The target was the HTH-type transcriptional repressor KstR2 from Actinomycetes.

Target sequence: MSVVEPPPRAVAARSRLLRAAVEAFATKGFDATTTRDIATGAQMSPAAVYVHFRSKEEVLYELSDAGHRSFLTLIDDADDSAKPPAARLRAVIGALAAHHARDHVWSRVVNYELDSLSVEHREAIGVMRKEVARRVGTIVDAGITSGVFDVDDPQATTTLLLSMGVDVARWYRESGLMTPEQIGEFQADMAARIVGAG

Starting antibody Fv, numbered sequentially along each chain: VH: EVQLVESGPGLVQPSQSLSITCTVSGFSLSNANVHWVRQSPGKGLEWLGVIWSGGYIDYNAAFISRLSITKDNSKSQVFFKMNSLQPNDTAVYYCDRSLSLSYSFDYWGQGTLVTVSA VL: DVLMTQSPLSLPVSLGDQASISCRSSQTVQSSGGNNYLEWYLQKPGQSPKLLIYKASNRFYGVPDRFSGSGSGTDFTLKISRVEAEDLGVYYCFQNFYDTLTFGGGTKLEIK

Structure prediction before any mutation:
Amino acid sequence: MSVVEPPPRAVAARSRLLRAAVEAFATKGFDATTTRDIATGAQMSPAAVYVHFRSKEEVLYELSDAGHRSFLTLIDDADDSAKPPAARLRAVIGALAAHHARDHVWSRVVNYELDSLSVEHREAIGVMRKEVARRVGTIVDAGITSGVFDVDDPQATTTLLLSMGVDVARWYRESGLMTPEQIGEFQADMAARIVGAG
Amino acid sequence: EVQLVESGPGLVQPSQSLSITCTVSGFSLSNANVHWVRQSPGKGLEWLGVIWSGGYIDYNAAFISRLSITKDNSKSQVFFKMNSLQPNDTAVYYCDRSLSLSYSFDYWGQGTLVTVSA
Amino acid sequence: DVLMTQSPLSLPVSLGDQASISCRSSQTVQSSGGNNYLEWYLQKPGQSPKLLIYKASNRFYGVPDRFSGSGSGTDFTLKISRVEAEDLGVYYCFQNFYDTLTFGGGTKLEIK
Repeated sequence: MSVVEPPPRAVAARSRLLRAAVEAFATKGFDATTTRDIATGAQMSPAAVYVHFRSKEEVLYELSDAGHRSFLTLIDDADDSAKPPAARLRAVIGALAAHHARDHVWSRVVNYELDSLSVEHREAIGVMRKEVARRVGTIVDAGITSGVFDVDDPQATTTLLLSMGVDVARWYRESGLMTPEQIGEFQADMAARIVGAG
Repeated sequence: EVQLVESGPGLVQPSQSLSITCTVSGFSLSNANVHWVRQSPGKGLEWLGVIWSGGYIDYNAAFISRLSITKDNSKSQVFFKMNSLQPNDTAVYYCDRSLSLSYSFDYWGQGTLVTVSA
Repeated sequence: DVLMTQSPLSLPVSLGDQASISCRSSQTVQSSGGNNYLEWYLQKPGQSPKLLIYKASNRFYGVPDRFSGSGSGTDFTLKISRVEAEDLGVYYCFQNFYDTLTFGGGTKLEIK
């Protein structure tokens, strides 16, 4: 259950700071990024950053939290439980892969800076990461149960399928040969082959 | 299927308050952001504010004194309330989704016309 | 507030023509990281607007490759390489860099 708390009137600049932080973390890494880097990117004074956040770790946590919630929404958007398991798997894997390409800068930060989080924040993010894996694993299990997937180790297969999509954020560039949609379709095709449905 | 559906009063008297409910389906409000945008002949498209997935709210400064956005994640509803309406507030009011920390509106409701009598 | 100025206000075309729509912002919408927080939306008659282009040049999901966005800073262009009937409607540019988000006034793409 979520509790809505009205923010102070001055928080309109918060999202601009978060966007600037994504760009800085993706470029320099978490450790090398300073509050001045974030402030410069948001066109604010360094002191103004501390109005919104107590630390750059809190900035990273907010980015990672929003990012993982977006992964859950993308699965919701793509997964129609009334469809056959192969169609469900293709839709979900394709959507996640395309997303990592479209939003590769932010997705790199979300997926590759986890060790920079506090223990408490890393555990909170871990709950969402486990839920993503559980949802994809449910589709893999449905295909096994219905006899359309040929999978020896469902947990390892689920991990492999998710890992393919995550890695797109590391190497994707807009100047490349494939669009995010083409990457999504390719990984959807590969997911079907991996589970023995295509 | 992702849907956002606005439900509002249609007609409002001057100086009264407007309440619109945005009901969403196909996704969880705890994992997405909802924006309010209106469209009028005189001013075109205007962004009014956003409630983020985590519950923080940003308002357009021109509206902050008379606008309130809240939500109930368990009901999949976002609530829009604007006070002191005048005839130039006549517009189609939309609720729109965005993901992450984005202001990119990937799904729009169909909109609800609100007329403020002259 | 950032003023978004579109030209032309109305663009009559024949089907199959190339179309070009301009958008200028009163202030830069480019971040220090080089991203241009400029989007294009299409509103077809009787419908809500739909996202076409984000970050100046990236096509959104399902948008045909005949649409392309370009530009940086304060000057942006949307091009349609071969106009189809389904492309008719009003095109809006939109900046989402500043605290108050602002739309352009629109460009109506219509048949000659």

All structures and outcomes described here came from computational prediction rather than experiment.

## Step 1: VH I57T and VL G33A

VH I57, in CDR-H2, grazed target P6 and V11, while the backbone of VL G33, in CDR-L1, hydrogen-bonded to target E23. The doubly substituted form was predicted to grip the target more tightly and became the baseline. VH T57 made no stable contact, and VL A33 packed against target E23. The added methyl group may have helped, but neither substitution was tested alone.

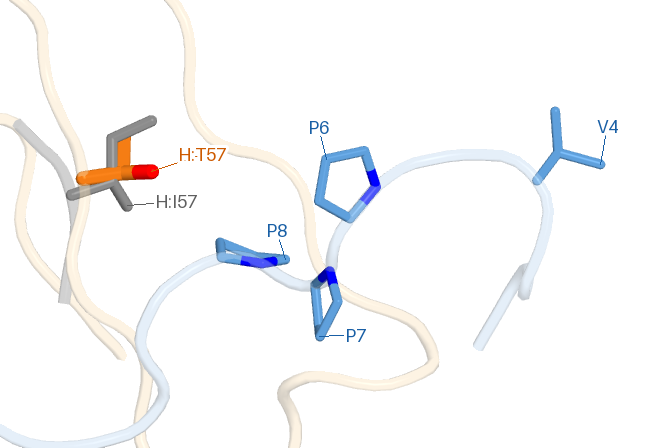
VH I57T near target P6 and P7, with the old side chain gray, the new one orange and target residues blue. Only one of the repeated predictions is pictured each time, with dashes for its possible hydrogen bonds; only those that persist from model to model count as bonds in the text.

## Step 2: VH S28Q and N31Q

In CDR-H1, S28 brushed target D76, while N31 hydrogen-bonded to target R69 through its side chain and T73 through its backbone. Predicted affinity turned out far lower, and the baseline stayed. The variant could not be placed reliably on the target. Glutamine at VH 31 may have been too long for the bond to R69, though S28Q could also have contributed.

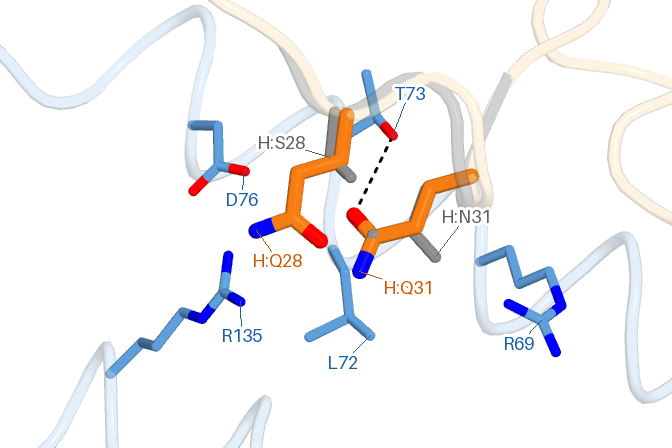
VH S28Q and N31Q with target R69, T73 and D76.

## Step 3: VH N31S

The same asparagine, which both bonded to and packed against target R69, was now changed alone. The variant was predicted to perform far worse than the baseline and was dropped. Serine kept the packing and the backbone bond to target T73 but lost the hydrogen bond to R69. Together with step 2, this suggested that asparagine's amide had just the reach needed.

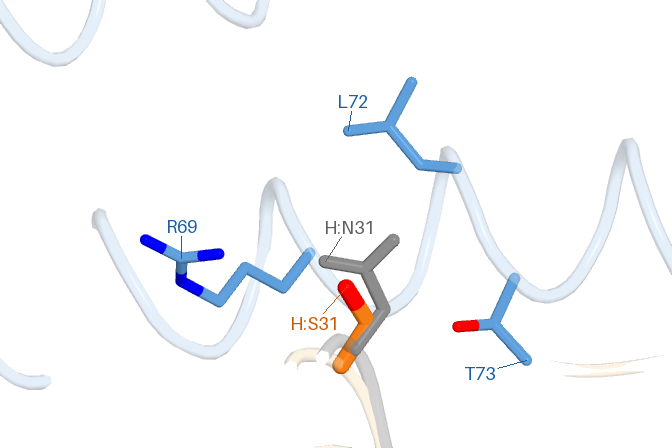
VH N31S beside target R69, L72 and T73.

## Step 4: VH A32Q and VL F97Q

VH A32, in CDR-H1, lightly touched target T73, and the backbone of VL F97, in CDR-L3, bonded to target R19. This form was modelled to grip far less tightly and was discarded. Each glutamine added a hydrogen bond to the same partner, but bonds were lost from VH N31, VH S100 and VL S31 to target T73, S70 and E23, respectively. The new side chains may have displaced their neighbours.

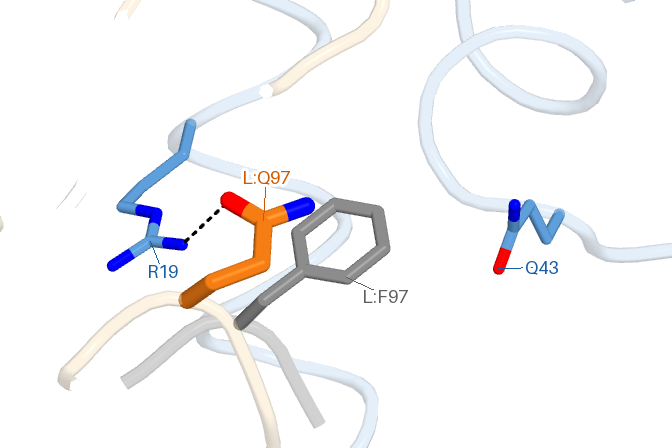
VL F97Q with target R19 and Q43.

## Step 5: VH G54N

G54, in CDR-H2, had no lasting contact with the target. Computed affinity following G54N was higher, and this design became the baseline. The asparagine hydrogen-bonded to target E62, probably helping by giving that carboxylate a donor that glycine could not offer.

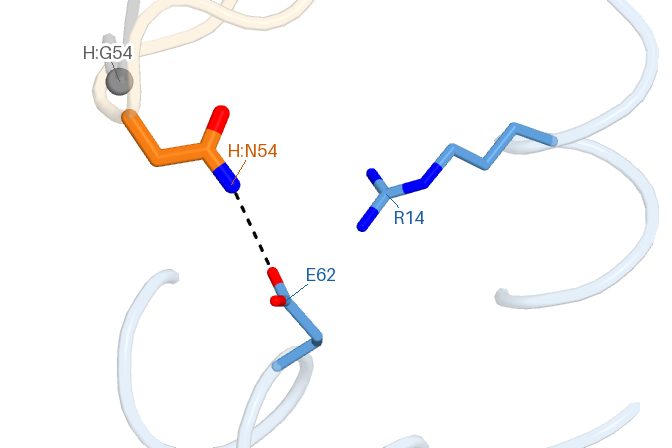
VH G54N near target R14 and E62.

## Step 6: VH L99T

L99, in CDR-H3, packed against target T73 and L74. The variant was predicted to perform on par with the baseline and was not kept. Threonine reached only T73, and the backbone bond from VH S100 to target S70 disappeared. The position apparently tolerated a smaller, more polar residue.

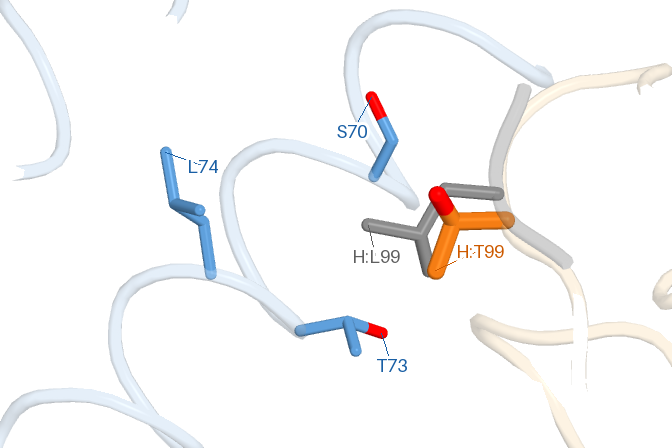
VH L99T against target S70, T73 and L74.

## Step 7: VL S31T and D99A

S31, in CDR-L1, hydrogen-bonded to target E23. D99, in CDR-L3, lay against target A12 and A13 and formed a salt bridge with R16. The resulting form was expected to grip less tightly, so the baseline remained. VL T31 lost contact, and VL A99 retained only target A12. Removing the charge pair was a plausible cause, although the two substitutions could not be separated.

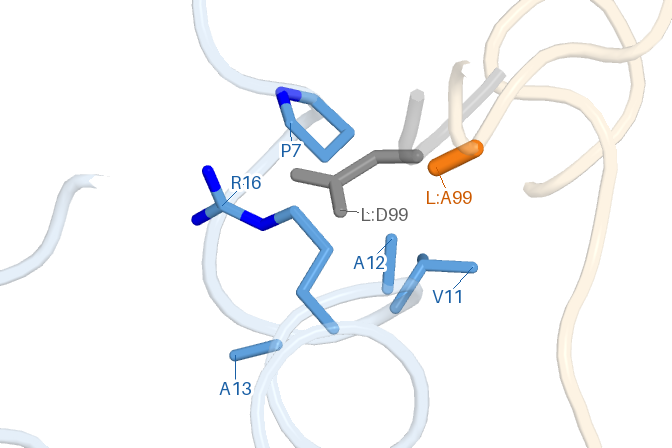
VL D99A with target A12, A13 and R16.

## Step 8: VH W52L and D58Y

In CDR-H2, W52 skimmed target S15, and D58 rested on target V11 and A12. Modelled affinity came out lower, and neither substitution was retained. VH L52 made no consistent contact, VH Y58 packed on target A10 and R14 instead, and CDR-H3 lost hydrogen bonds to target S15 and S70. Moving aromatic bulk along the loop may have disturbed the fit.

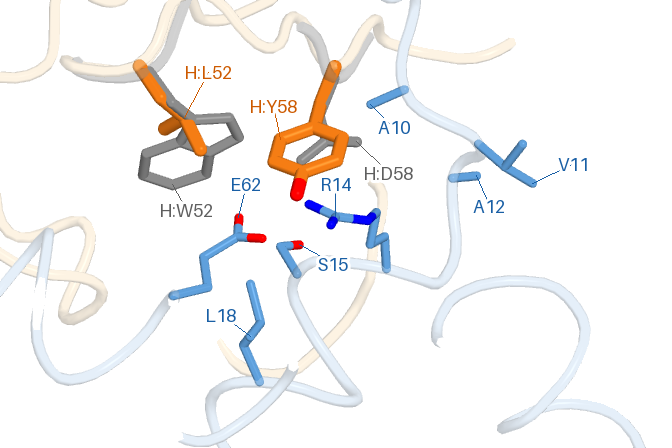
VH W52L and D58Y with target A10, V11, A12, R14 and S15.

## Step 9: VH L99I and VL L101Y

VH L99 sat on target T73 and L74, whereas VL L101, in CDR-L3, made no regular contact. The variant was predicted to outperform the baseline and replaced it. Isoleucine preserved the packing and bonded to target S70 through its backbone, while tyrosine's hydroxyl reached target S15. VH S100 traded target S70 and W106 for D103, and the backbone of VH L101 gained a bond to target R19. Either substitution could have driven the improvement.

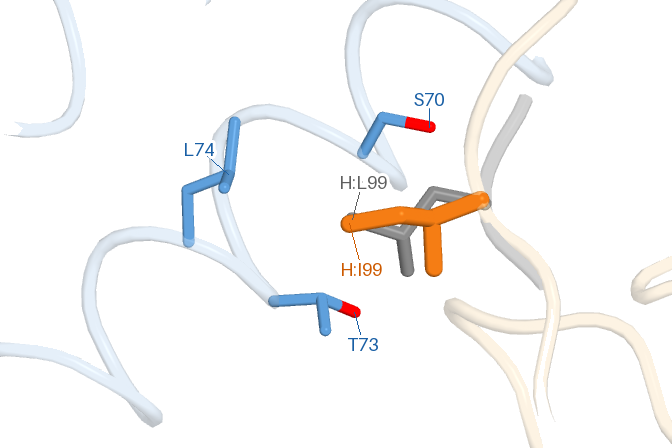
VH L99I against target S70, T73 and L74.

## Step 10: VH L101E

This CDR-H3 leucine packed against target R19 and W106, with backbone bonds to R19 and D103. The L101E form was computed to grip far less tightly and was set aside. Glutamate lost both contacts with R19 and lay against D103 and W106. Placing a carboxylate between an aspartate and an aromatic ring was probably costly.

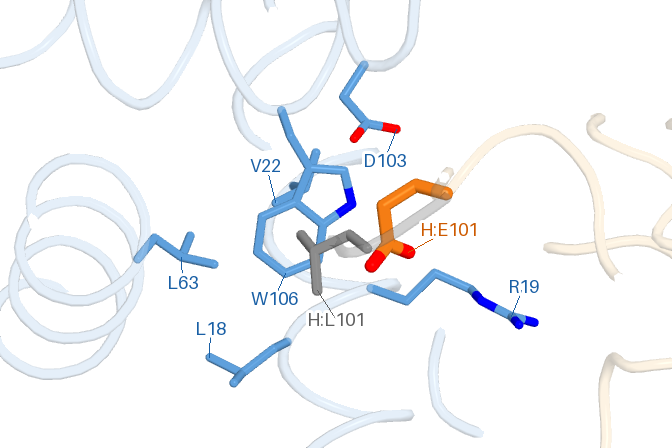
VH L101E among target R19, D103 and W106.

## Step 11: VL Y37D and Y61R

Y37, in CDR-L1, packed on target R19, and Y61, in CDR-L2, on target E181. Predicted affinity was essentially unchanged, and the baseline stood. VL D37 formed a salt bridge with R19. VL R61 still touched E181 but approached the positive target R102, and VL K55 lost its salt bridge to target E174. Gains and losses may have cancelled.

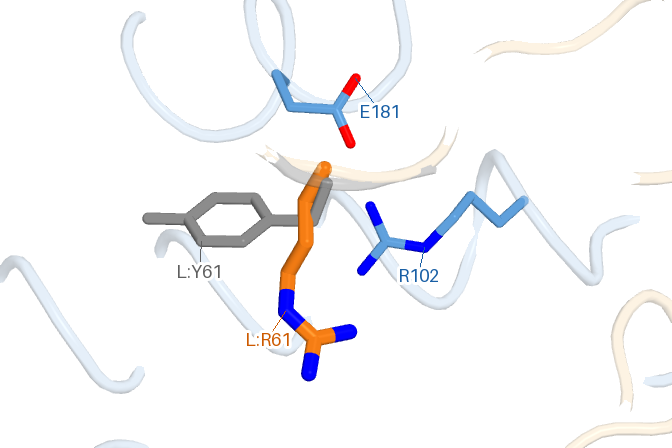
VL Y61R with target R102 and E181.

## Step 12: VH S100R and VL F97D

VH S100, in CDR-H3, hydrogen-bonded to target D103, and VL F97 packed against target R16. The variant was predicted to fall far short of the baseline and was rejected. Arginine formed a salt bridge with D103 and contacted target S70, H99 and W106, yet VH L101 and S102 lost their backbone bonds to D103. VL D97 only grazed target R16 and R19. Crowding of CDR-H3, lost aromatic packing or both could have been responsible.

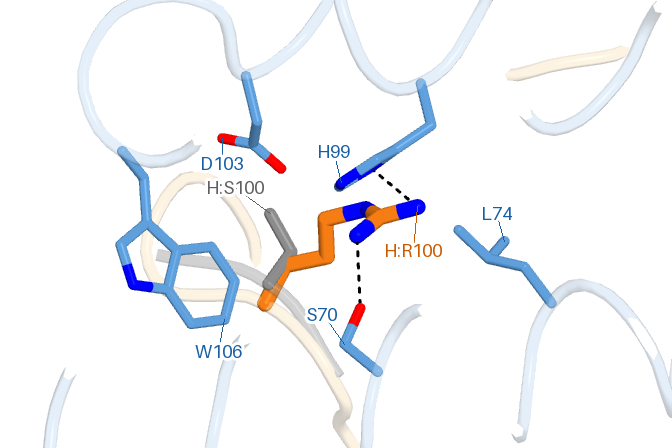
VH S100R among target S70, H99, D103 and W106.

## Step 13: VH N54R and VL Y98H

VH N54 bonded to target E62, while VL Y98, in CDR-L3, made glancing contact with target A12 and R16. This form was modelled to grip about as tightly, so the baseline was kept. Arginine formed salt bridges with target E62 and D65, histidine remained peripheral, and VL D99 lost its packing on target A12 and A13. The contacts did not clearly explain why the new charge pairs brought no net gain.

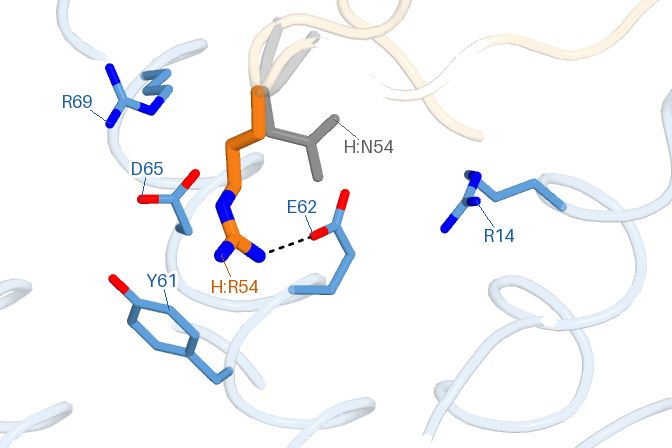
VH N54R with target Y61, E62 and D65.

## Step 14: VH R97N

R97, in CDR-H3, formed a salt bridge with target D77. Computed affinity following R97N was far lower, and the baseline was retained. No dependable binding arrangement emerged. Asparagine lacked arginine's charge and reach, which suggested that this pair anchored the complex.

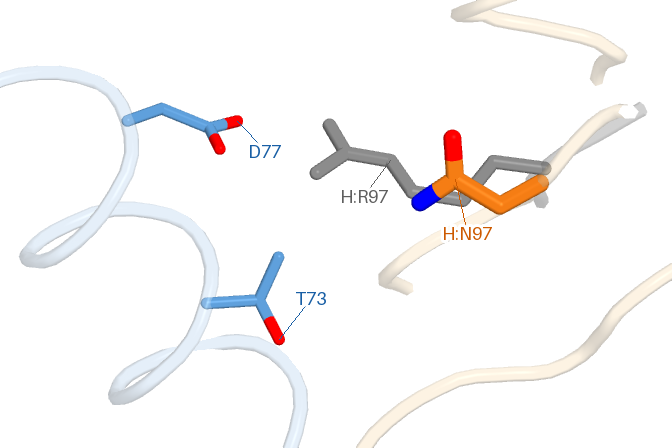
VH R97N, laid onto the baseline's pose, near target T73 and D77.

## The resulting design

The best design, from step 9, carried VH G54N, I57T and L99I with VL G33A and L101Y. It was predicted to bind far better than the start, with a confidently modelled interface.

Final sequence: VH: EVQLVESGPGLVQPSQSLSITCTVSGFSLSNANVHWVRQSPGKGLEWLGVIWSNGYTDYNAAFISRLSITKDNSKSQVFFKMNSLQPNDTAVYYCDRSISLSYSFDYWGQGTLVTVSA VL: DVLMTQSPLSLPVSLGDQASISCRSSQTVQSSAGNNYLEWYLQKPGQSPKLLIYKASNRFYGVPDRFSGSGSGTDFTLKISRVEAEDLGVYYCFQNFYDTYTFGGGTKLEIK

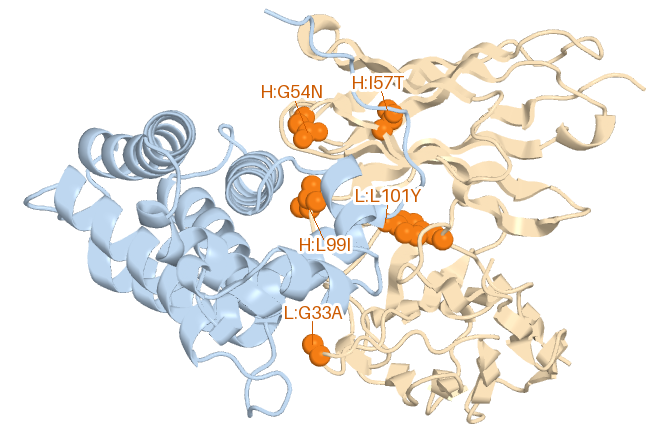
The final complex, with the target pale blue, the binder pale orange and the substituted side chains as orange spheres.

The predictions most clearly favored arginine at VH 97 for target D77, asparagine at VH 31 for target R69, hydrophobic leucine at VH 101 against target R19 and W106, and a hydrogen-bond donor at VH 54 for target E62. Paired substitutions gave weaker support to a small residue at VH 100, aspartate at VL 99 for target R16, phenylalanine at VL 97 and tyrosine at VL 101 for target S15. VH 99 accepted leucine, isoleucine or threonine. The predictions argued against resizing VH 31, neutralizing VH 97 or making VH 101 acidic, and, less certainly, against larger side chains at VH 32 and 100, whose new bonds came with the loss of their neighbours' bonds.